Target, HicB-like antitoxin of toxin-antitoxin system domain-containing protein from Patescibacteria group: MVISKPSQIKLSVSITKQGKRYVAYSPALDFVTSGRSETEARKRFAEGVLLFLEGLEEMGTTEEVLKSLGWERERKQWQPPKIVSHSSMSLRIPVAV
Starting binder, a nanobody numbered sequentially from its first residue rather than by an antibody scheme: EVQLVESGGGLVQPGGSLRLSCAASGRTFSIYAVGWFRQAPGQEREFVALILGARGRTDYSDSAKGRFTISRDNAKNTVYLQMNSLKPEDTGVYFCAAIAVFSERPVYWGQGTQVTVSS

Computed backbone of the complex, before any changes:
């Protein structure tokens, strides 16, 4: 029996609190999930991403979707978009009359 | 569990338009992507269009670009495929499919709706 070599990728994830829920978001996949705690949101994120990628493969759309999200295939492995920086900006929000 | 039902197929002349609907029910909050696929007799099922993510990012096959538009109405749990400038090559059974997470299966398929483009 020949076993495929497992792939491992690193994804940036942001977690925000929105009311009573913790929302995890992946810019690389435009993927969102949530939980009642940060720990739950992280767990659901990991499980959800794997199921999402499995769904793309079952649909036969992995290449189309990942390329459109900025992923690149290198030696038959998909690599997420390169993260150049993480930062925040201070902005003044206009107030409507 | 998620269920998908397609509607809106029919017979149309070349150059005409049709709007397909994919109505979702069940655990619809678990759906992260919905796509349209088509299959002509004797051909493999092929990708047409996909809408995904929190912001509704869209993707189209080369044959669909410029003629078809996928859209989503979250309040109705329905995804649409607006098909314009239809050609005989567009004839086939159109299926919607959804990627759902935290469900028994990662992908759910509808039963299909027939689109026939003929003079």
């Amino acid at each position: 029996m020949v076993i495929s070599k497992p792939s491992q990728i690193k994804l940036s994830v942001s977690i925000t609190k929105q009311g009573k829920r913790y929302v995890a978001y992946s810019p690389a996949l435009d993927f969102v999930t949530s939980g009642r705690s940060e720990t739950e949101a992280r767990k659901r994120f990991a499980e959800g991403v794997l199921l999402f990628l499995e769904g793309l493969e079952e649909m036969g759309t992995t290449e189309e979707v990942l390329k459109s999200l900025g992923w690149e295939r290198e030696r038959k492995q998909w690599q997420p978009p390169k993260i150049v920086s993480h930062s925040s900006m201070s902005l003044r929000i206009p107030v409507a009359v | 569990e998620v269920q998908l039902v397609e509607s809106g197929g029919g017979l149309v002349q070349p150059g005409g338009s049709l709007r397909l609907s994919c109505a979702a029910s069940g655990r619809t909050f678990s759906i992260y992507a919905v796509g349209w696929f088509r299959q002509a007799p004797g051909q493999e099922r092929e990708f047409v269009a996909l809408i995904l993510g929190a912001r509704g990012r869209t993707d189209y096959s080369d044959s669909a670009k410029g003629r078809f538009t996928i859209s989503r109405d979250n309040a109705k749990n329905t995804v649409y495929l607006q098909m314009n400038s239809l050609k005989p090559e567009d004839t086939g059974v159109y299926f919607c499919a959804a990627i759902a997470v935290f469900s028994e299966r990662p992908v759910y398929w509808g039963q299909g709706t027939q689109v026939t483009v003929s003079s």
Every structure and every effect on binding described here is a computed prediction, not a measurement.

## Candidate 1: D59V

This candidate carries one mutation, D59V, in CDR2 of the starting binder. It is expected to help by a large margin, and it becomes the baseline.

In the starting binder, D59 sits close to E64 on a target helix, and both side chains are negatively charged. V59 instead makes contact with the target's V65 and S68. A likely reason for the gain is that the mutation removes a repulsion between like charges and puts a hydrophobic side chain beside V65. Nearby CDR2 contacts also shift: binder L52 now reaches target L69, A54 reaches D30 and R55 reaches Y25. In CDR3, P106 loses its contact with E54.

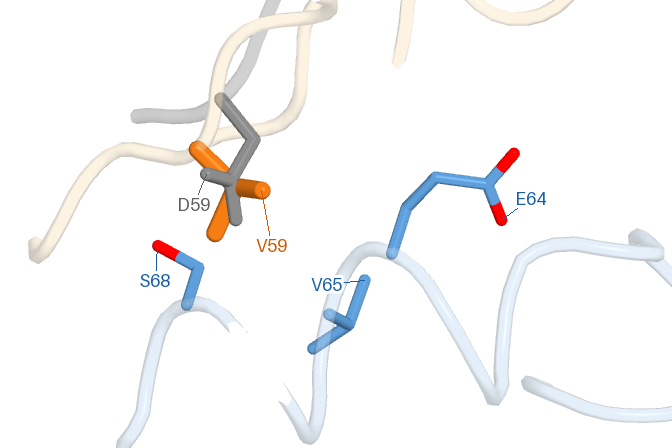
The D59V mutation in close-up, with the old side chain in gray, the new one in orange and target residues E64, V65 and S68 in blue. Only one of the repeated predictions is pictured each time, with dashes for its possible hydrogen bonds; the text counts only contacts that most of the models share.

## Candidate 2: Y32N and R57Y

Two mutations arrive together: Y32N in CDR1 and R57Y in CDR2. Predicted affinity increases, and the pair is carried forward as the new baseline.

At position 32 the listed contacts do not change. Tyrosine and asparagine alike touch the target's F31 and F52, and each hydrogen-bonds through its side chain to the backbone of V32. Position 57 changes more. R57 touches D30 and L69, while its own backbone hydrogen-bonds to D30. Y57 keeps all of this and adds contact with S68, including side-chain hydrogen bonds to both the backbone and the side chain of that serine. The new bonds may contribute to the gain, but this candidate alone cannot divide the credit between the two mutations.

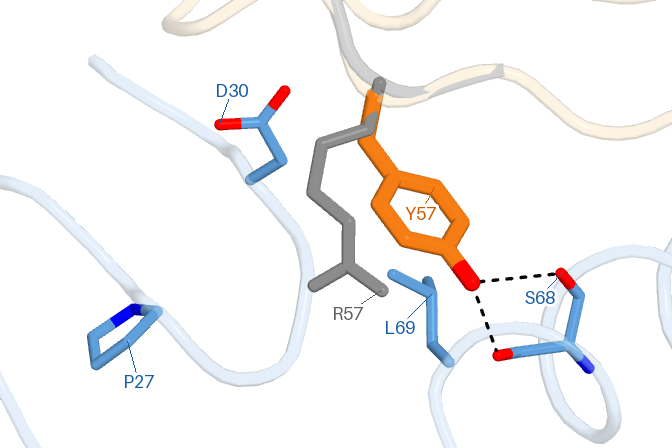
The R57Y mutation in close-up, with target residues P27, D30, S68 and L69.

## Candidate 3: I99W and F102Q

Both mutations, I99W and F102Q, fall in CDR3. Together they are expected to hurt badly, so the baseline stays as it is.

I99 lies against F52, G55, L56 and M59 on the target's helices, and W99 touches the same four residues. The listed contacts at this position therefore do not explain the drop. At position 102 the loss is visible: F102 contacts R44, E47, G48 and L51, whereas Q102 keeps only R44. Binder V101 also gives up L51 and F52. Replacing an aromatic side chain with a polar one may weaken this patch, though the share owed to each mutation is unknown.

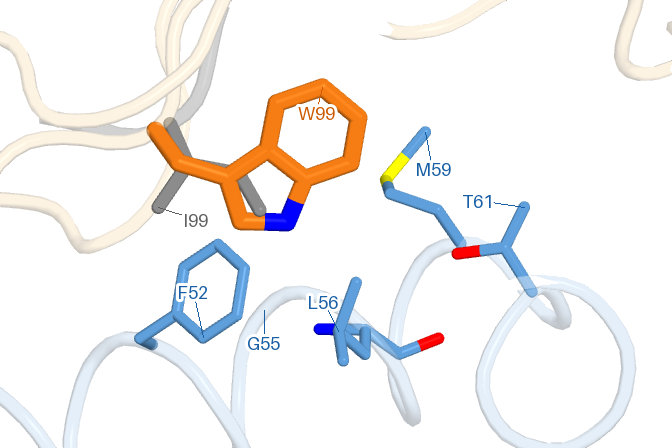
The I99W mutation in close-up, with target residues F52, G55, L56, M59 and T61.

## Candidate 4: L50W and A97V

L50W in CDR2 is paired with A97V, just ahead of the CDR3 tip. Predicted affinity stays about the same, and the baseline is kept.

L50 touches the target's V65. W50 leaves that residue for M59 and T61, and it hydrogen-bonds to T61. A97 has only a marginal contact with M59, which V97 turns into a fuller one. Against these gains, binder L52 loses F52 and I99 loses M59. The gains and losses may simply offset each other.

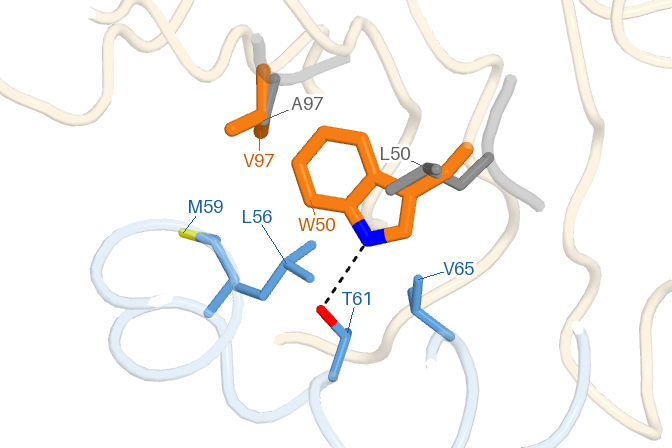
The L50W and A97V mutations in close-up, with target residues L56, M59, T61 and V65.

## Candidate 5: I99T and F102Q

Position 99 changes again, this time as I99T, alongside F102Q. Predicted affinity decreases, and the baseline is unchanged.

T99 keeps contact with the target's F52, G55 and M59 but loses L56. Q102 again holds on to R44 alone, now with a hydrogen bond, and gives up E47, G48 and L51. Both mutations trade a hydrophobic side chain for a polar one, which probably suits this largely hydrophobic helical surface less well. Because they come together, neither can be blamed on its own.

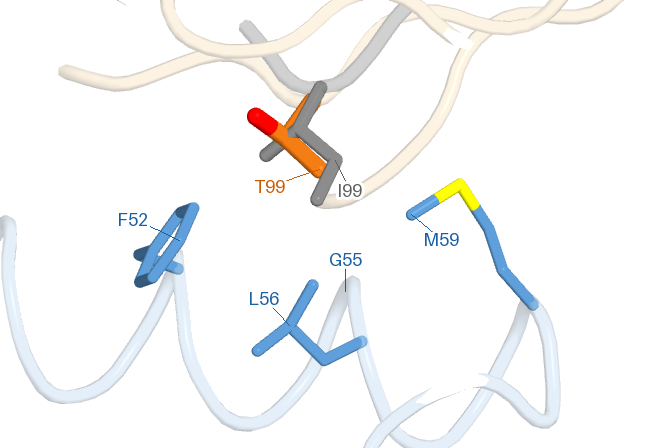
The I99T mutation in close-up, with target residues F52, G55, L56 and M59.

## Candidate 6: I99R

Here I99R is made alone. It is expected to hurt by a large margin, and the baseline does not move.

I99 touches F52, G55, L56 and M59 on the target. The position of R99 is not predicted with confidence, so no contacts can be read for it. A plausible reading is that a long, positively charged side chain is a poor replacement for isoleucine among mostly hydrophobic neighbors. With no second mutation present, the penalty belongs to this one.

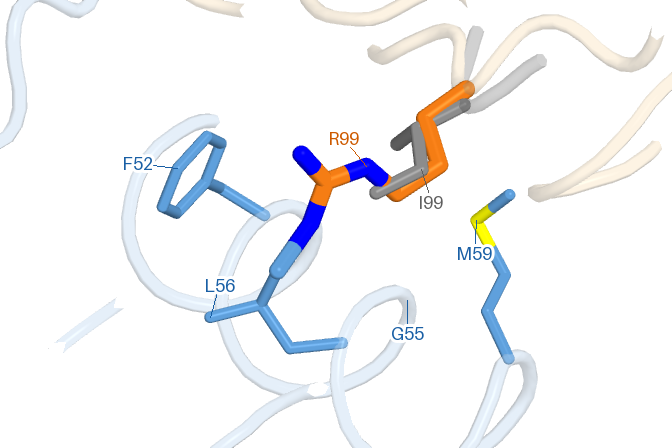
The I99R mutation in close-up, with target residues F52, G55, L56 and M59.

## Candidate 7: N32G and G56L

This candidate combines N32G in CDR1 with G56L in CDR2. The pair is expected to hurt, so the baseline remains in place.

N32 touches the target's F31 and F52, and its side chain hydrogen-bonds to the backbone of V32. Glycine has no side chain to do this work, and G32 keeps only a faint contact with F52. At position 56, the hydrogen bond from the binder's backbone to D30 is present with either residue. The lost contacts at position 32 may account for the drop, but a cost from the bulkier L56 cannot be excluded.

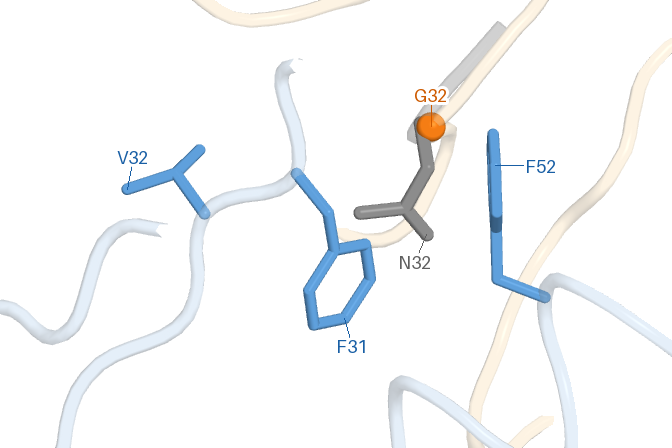
The N32G mutation in close-up, with target residues F31, V32 and F52.

## Candidate 8: N32Y

N32Y restores the starting residue at position 32 while Y57 stays in place. Predicted affinity decreases, and the baseline keeps N32.

Y32 shows the same contacts as N32: F31, F52 and a side-chain hydrogen bond to the backbone of V32. Elsewhere, binder L52 loses D30, and R55 exchanges Y25 for D30. These small shifts do not clearly explain the result. The comparison does isolate position 32, however, and shows that asparagine is preferred to tyrosine there once Y57 is present.

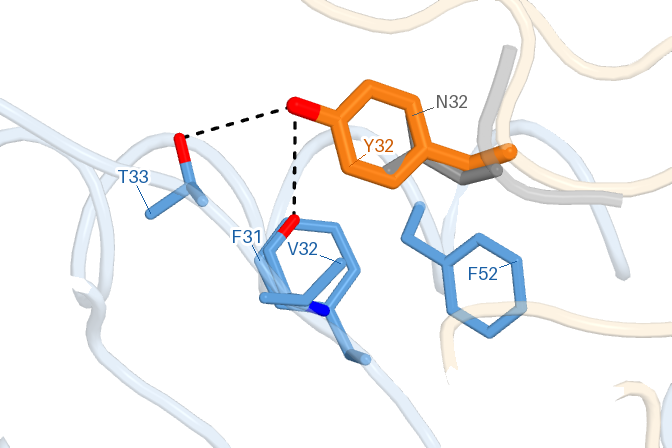
The N32Y mutation in close-up, with target residues F31, V32, T33 and F52.

## Candidate 9: L52Y

The single mutation L52Y lies in CDR2. It is expected to hurt by a large margin, and the baseline is retained.

L52 touches the target's D30, F52 and L69. Y52 keeps L69, gains V65 and forms a hydrogen bond to S68, but it loses D30 and F52. Its neighbors also rearrange, with A54 giving up its contacts with Y25 and D30. The larger, more polar tyrosine probably fits less well where leucine meets F52, and the new hydrogen bond does not make up for it.

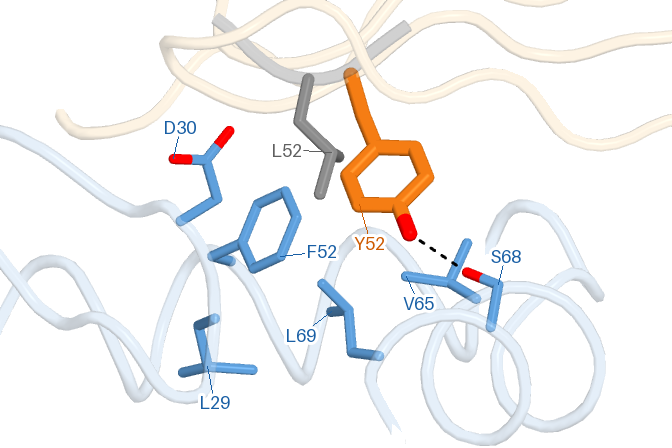
The L52Y mutation in close-up, with target residues L29, D30, F52, V65, S68 and L69.

## Candidate 10: V59D and F102D

V59D, which brings back the starting residue in CDR2, is joined by F102D in CDR3. Together they are expected to hurt badly, and the baseline stands.

D59 again lies close to E64 of the target, and its contacts with V65 and S68 disappear. F102 touches R44, E47, G48 and L51, while D102 has only weak contact with T33, R44 and L51. Binder R55 gains a salt bridge with D30, but Y57 loses its hydrogen bond to the S68 side chain. Two new negative charges near E64 and E47 are a likely cost, although the two mutations cannot be weighed separately here.

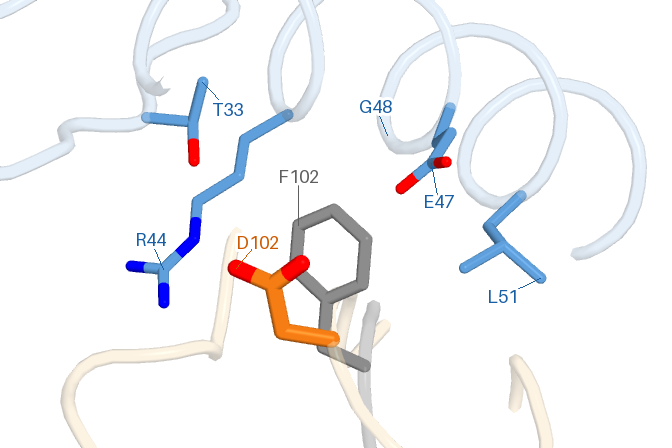
The F102D mutation in close-up, with target residues T33, R44, E47, G48 and L51.

## Candidate 11: R55Y

R55Y changes one CDR2 residue. Predicted affinity is essentially unchanged, and the baseline is not replaced.

R55 touches the target's Y25, and its backbone hydrogen-bonds to D30. Y55 does both as well. Since the bond to D30 comes from the backbone, it does not depend on which of these side chains is present, which may be why the swap matters so little.

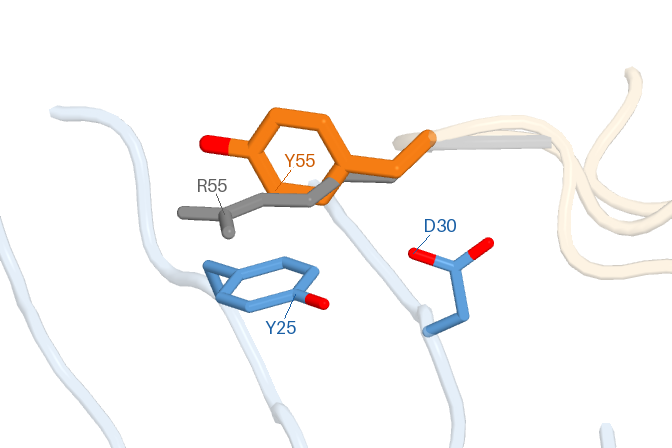
The R55Y mutation in close-up, with target residues Y25 and D30.

## Candidate 12: A54L and I99R

A54L in CDR2 accompanies a second appearance of I99R in CDR3. The combination is expected to hurt by a large margin, leaving the baseline as it was.

A54 touches the target's Y25, D30 and V32, and I99 touches F52, G55, L56 and M59. Neither L54 nor R99 is placed with confidence, so their new contacts are unknown. I99R is already costly by itself, which may be enough to explain the result. The effect of A54L remains open.

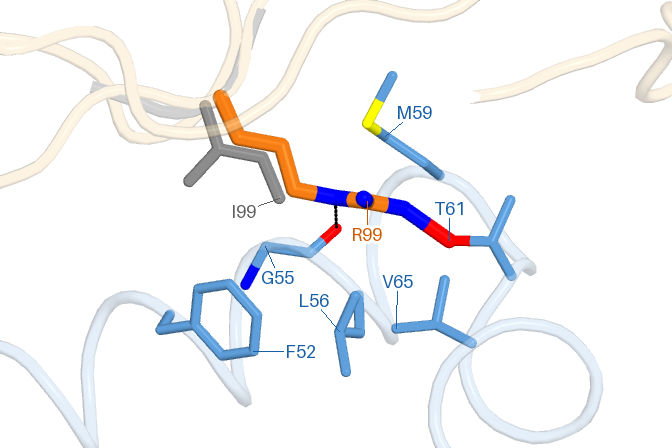
The I99R mutation in close-up, with target residues F52, G55, L56, M59, T61 and V65.

## Candidate 13: F102Y and P106Q

Two CDR3 mutations are made together, F102Y and P106Q. Predicted affinity holds level, and the baseline is kept.

Y102 retains every contact of F102, namely R44, E47, G48 and L51. It also adds side-chain hydrogen bonds to T33 and to the backbone of R44. P106 has only a marginal contact with E58, and Q106 touches L51 instead. Tyrosine keeps the aromatic ring of phenylalanine, which probably helps it fit in the same place, but the extra hydrogen bonds bring no predicted gain in this pairing.

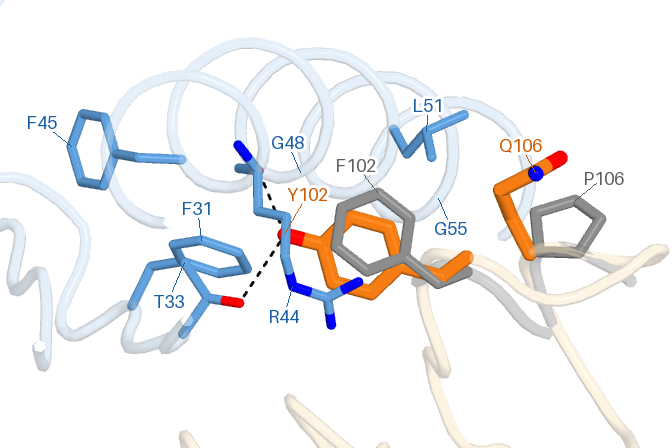
The F102Y and P106Q mutations in close-up, with target residues F31, T33, R44, F45, G48, L51 and G55.

## Candidate 14: V59N

Position 59 in CDR2 is tested alone with V59N. The mutation is expected to hurt, and V59 stays in the baseline.

V59 touches the target's E64, V65 and S68. N59 keeps V65 and hydrogen-bonds to S68, but Y57 loses both of its own side-chain hydrogen bonds to that serine, and L52 loses F52. Asparagine is uncharged, so repulsion from E64 is not the issue here. The polar side chain probably suits the surface near V65 less well than valine does.

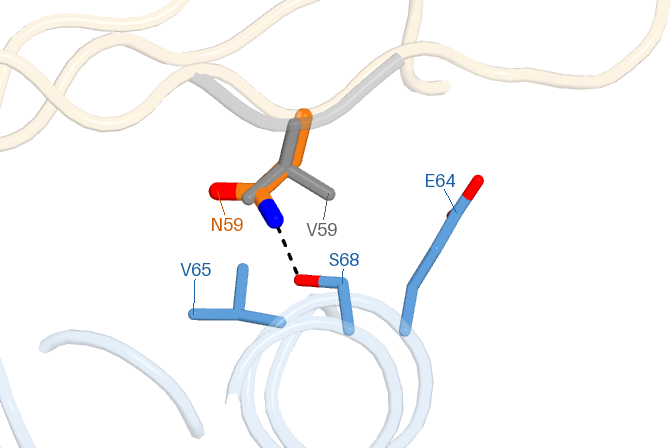
The V59N mutation in close-up, with target residues E64, V65 and S68.

## Candidate 15: N32K and A54G

N32K in CDR1 comes with A54G in CDR2. Predicted affinity increases, and both mutations enter the new baseline.

K32 preserves the contacts of N32, touching F31 and F52 and hydrogen-bonding through its side chain to the backbone of V32. G54 gives up the side-chain contacts of A54 with Y25, D30 and V32, but its backbone now hydrogen-bonds to D30. Those backbone bonds may contribute to the gain. The two mutations are not separated here, so neither earns the credit alone.

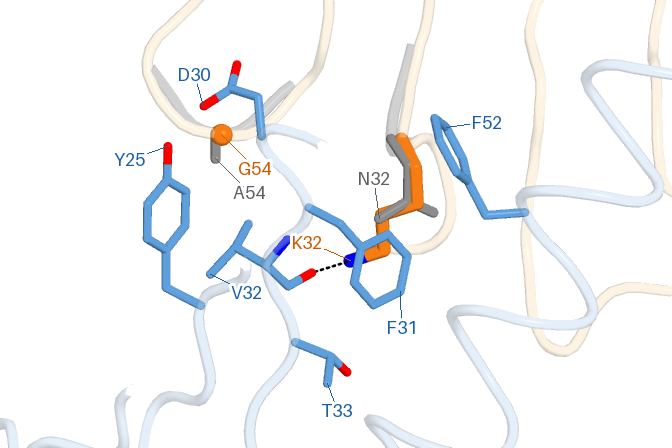
The N32K and A54G mutations in close-up, with target residues Y25, D30, F31, V32, T33 and F52.

## Candidate 16: P106F

P106F places a larger, aromatic side chain in CDR3. Predicted affinity barely changes, and the baseline keeps P106.

P106 touches only E58 of the target. F106 reaches L51, E54, G55 and E58, a clear increase in contact that brings no predicted benefit. The contacts do not show why. Position 106 may simply lie where added contact counts for little.

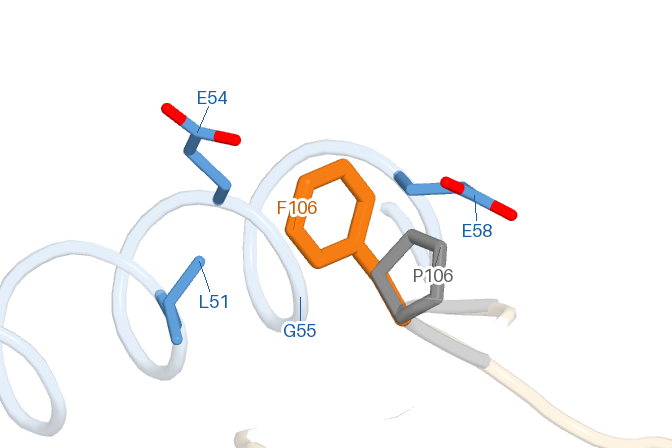
The P106F mutation in close-up, with target residues L51, E54, G55 and E58.

## Candidate 17: K32T

K32T revisits CDR1, with G54 in place. Predicted affinity remains about the same, and K32 is retained.

T32 still touches the target's F31 and F52 but loses the side-chain hydrogen bond to the backbone of V32. One backbone hydrogen bond from G54 to D30 also disappears. Since the outcome hardly moves, the bond to V32 is probably not decisive, and neither is lysine's positive charge.

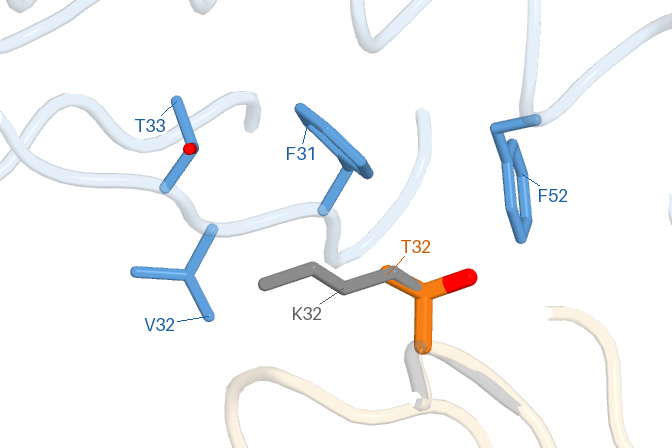
The K32T mutation in close-up, with target residues F31, V32, T33 and F52.

## The final design

The best design overall is candidate 15, which differs from the starting binder by Y32K, A54G, R57Y and D59V. Its predicted affinity is far higher than that of the starting binder, and its interface is predicted with confidence.

Final binder: EVQLVESGGGLVQPGGSLRLSCAASGRTFSIKAVGWFRQAPGQEREFVALILGGRGYTVYSDSAKGRFTISRDNAKNTVYLQMNSLKPEDTGVYFCAAIAVFSERPVYWGQGTQVTVSS

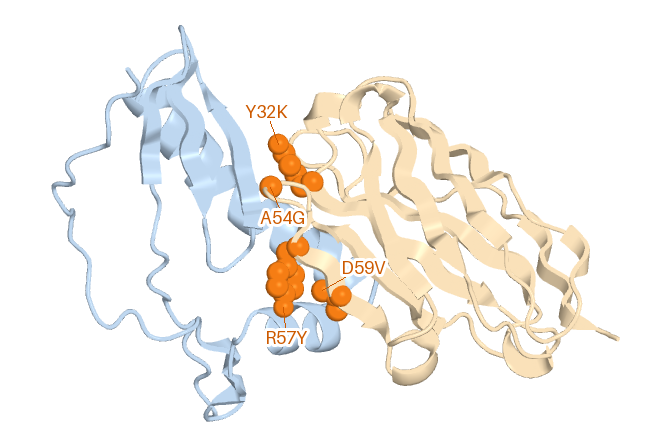
The whole final complex, with the target in pale blue, the binder in pale orange and the side chains that differ from the start as orange spheres.

## What this target wants from a binder

The predictions favor a hydrophobic core flanked by CDR2 contacts to D30 and S68. Position 99 faces F52, G55, L56 and M59 and favors isoleucine. Arginine is clearly costly there, while tryptophan and threonine fail only in company with F102Q. Position 52 favors leucine, and tyrosine is strongly disfavored.

Position 59, near E64 and V65, favors valine over both aspartate and asparagine, so a negative charge is best avoided and polarity alone is not enough. Position 102 appears to want an aromatic side chain: phenylalanine serves well and tyrosine is tolerated alongside P106Q. Glutamine and aspartate appear only in losing pairs, so their own cost is uncertain.

Tyrosine at 57 and glycine at 54 belong to improved designs and offer hydrogen bonds to S68 and D30, respectively, but neither mutation is isolated. Position 32 is more flexible. Asparagine is preferred to tyrosine in one background, and lysine and threonine are about equal in a later one.

Positions 55 and 106 tolerate the changes tried, as does the pair L50W and A97V, so they look like less promising places to seek gains. More contacts or hydrogen bonds do not reliably bring higher predicted affinity. The predictions favor keeping the hydrophobic residues at 52, 59 and 99, and keeping negative charge away from E64.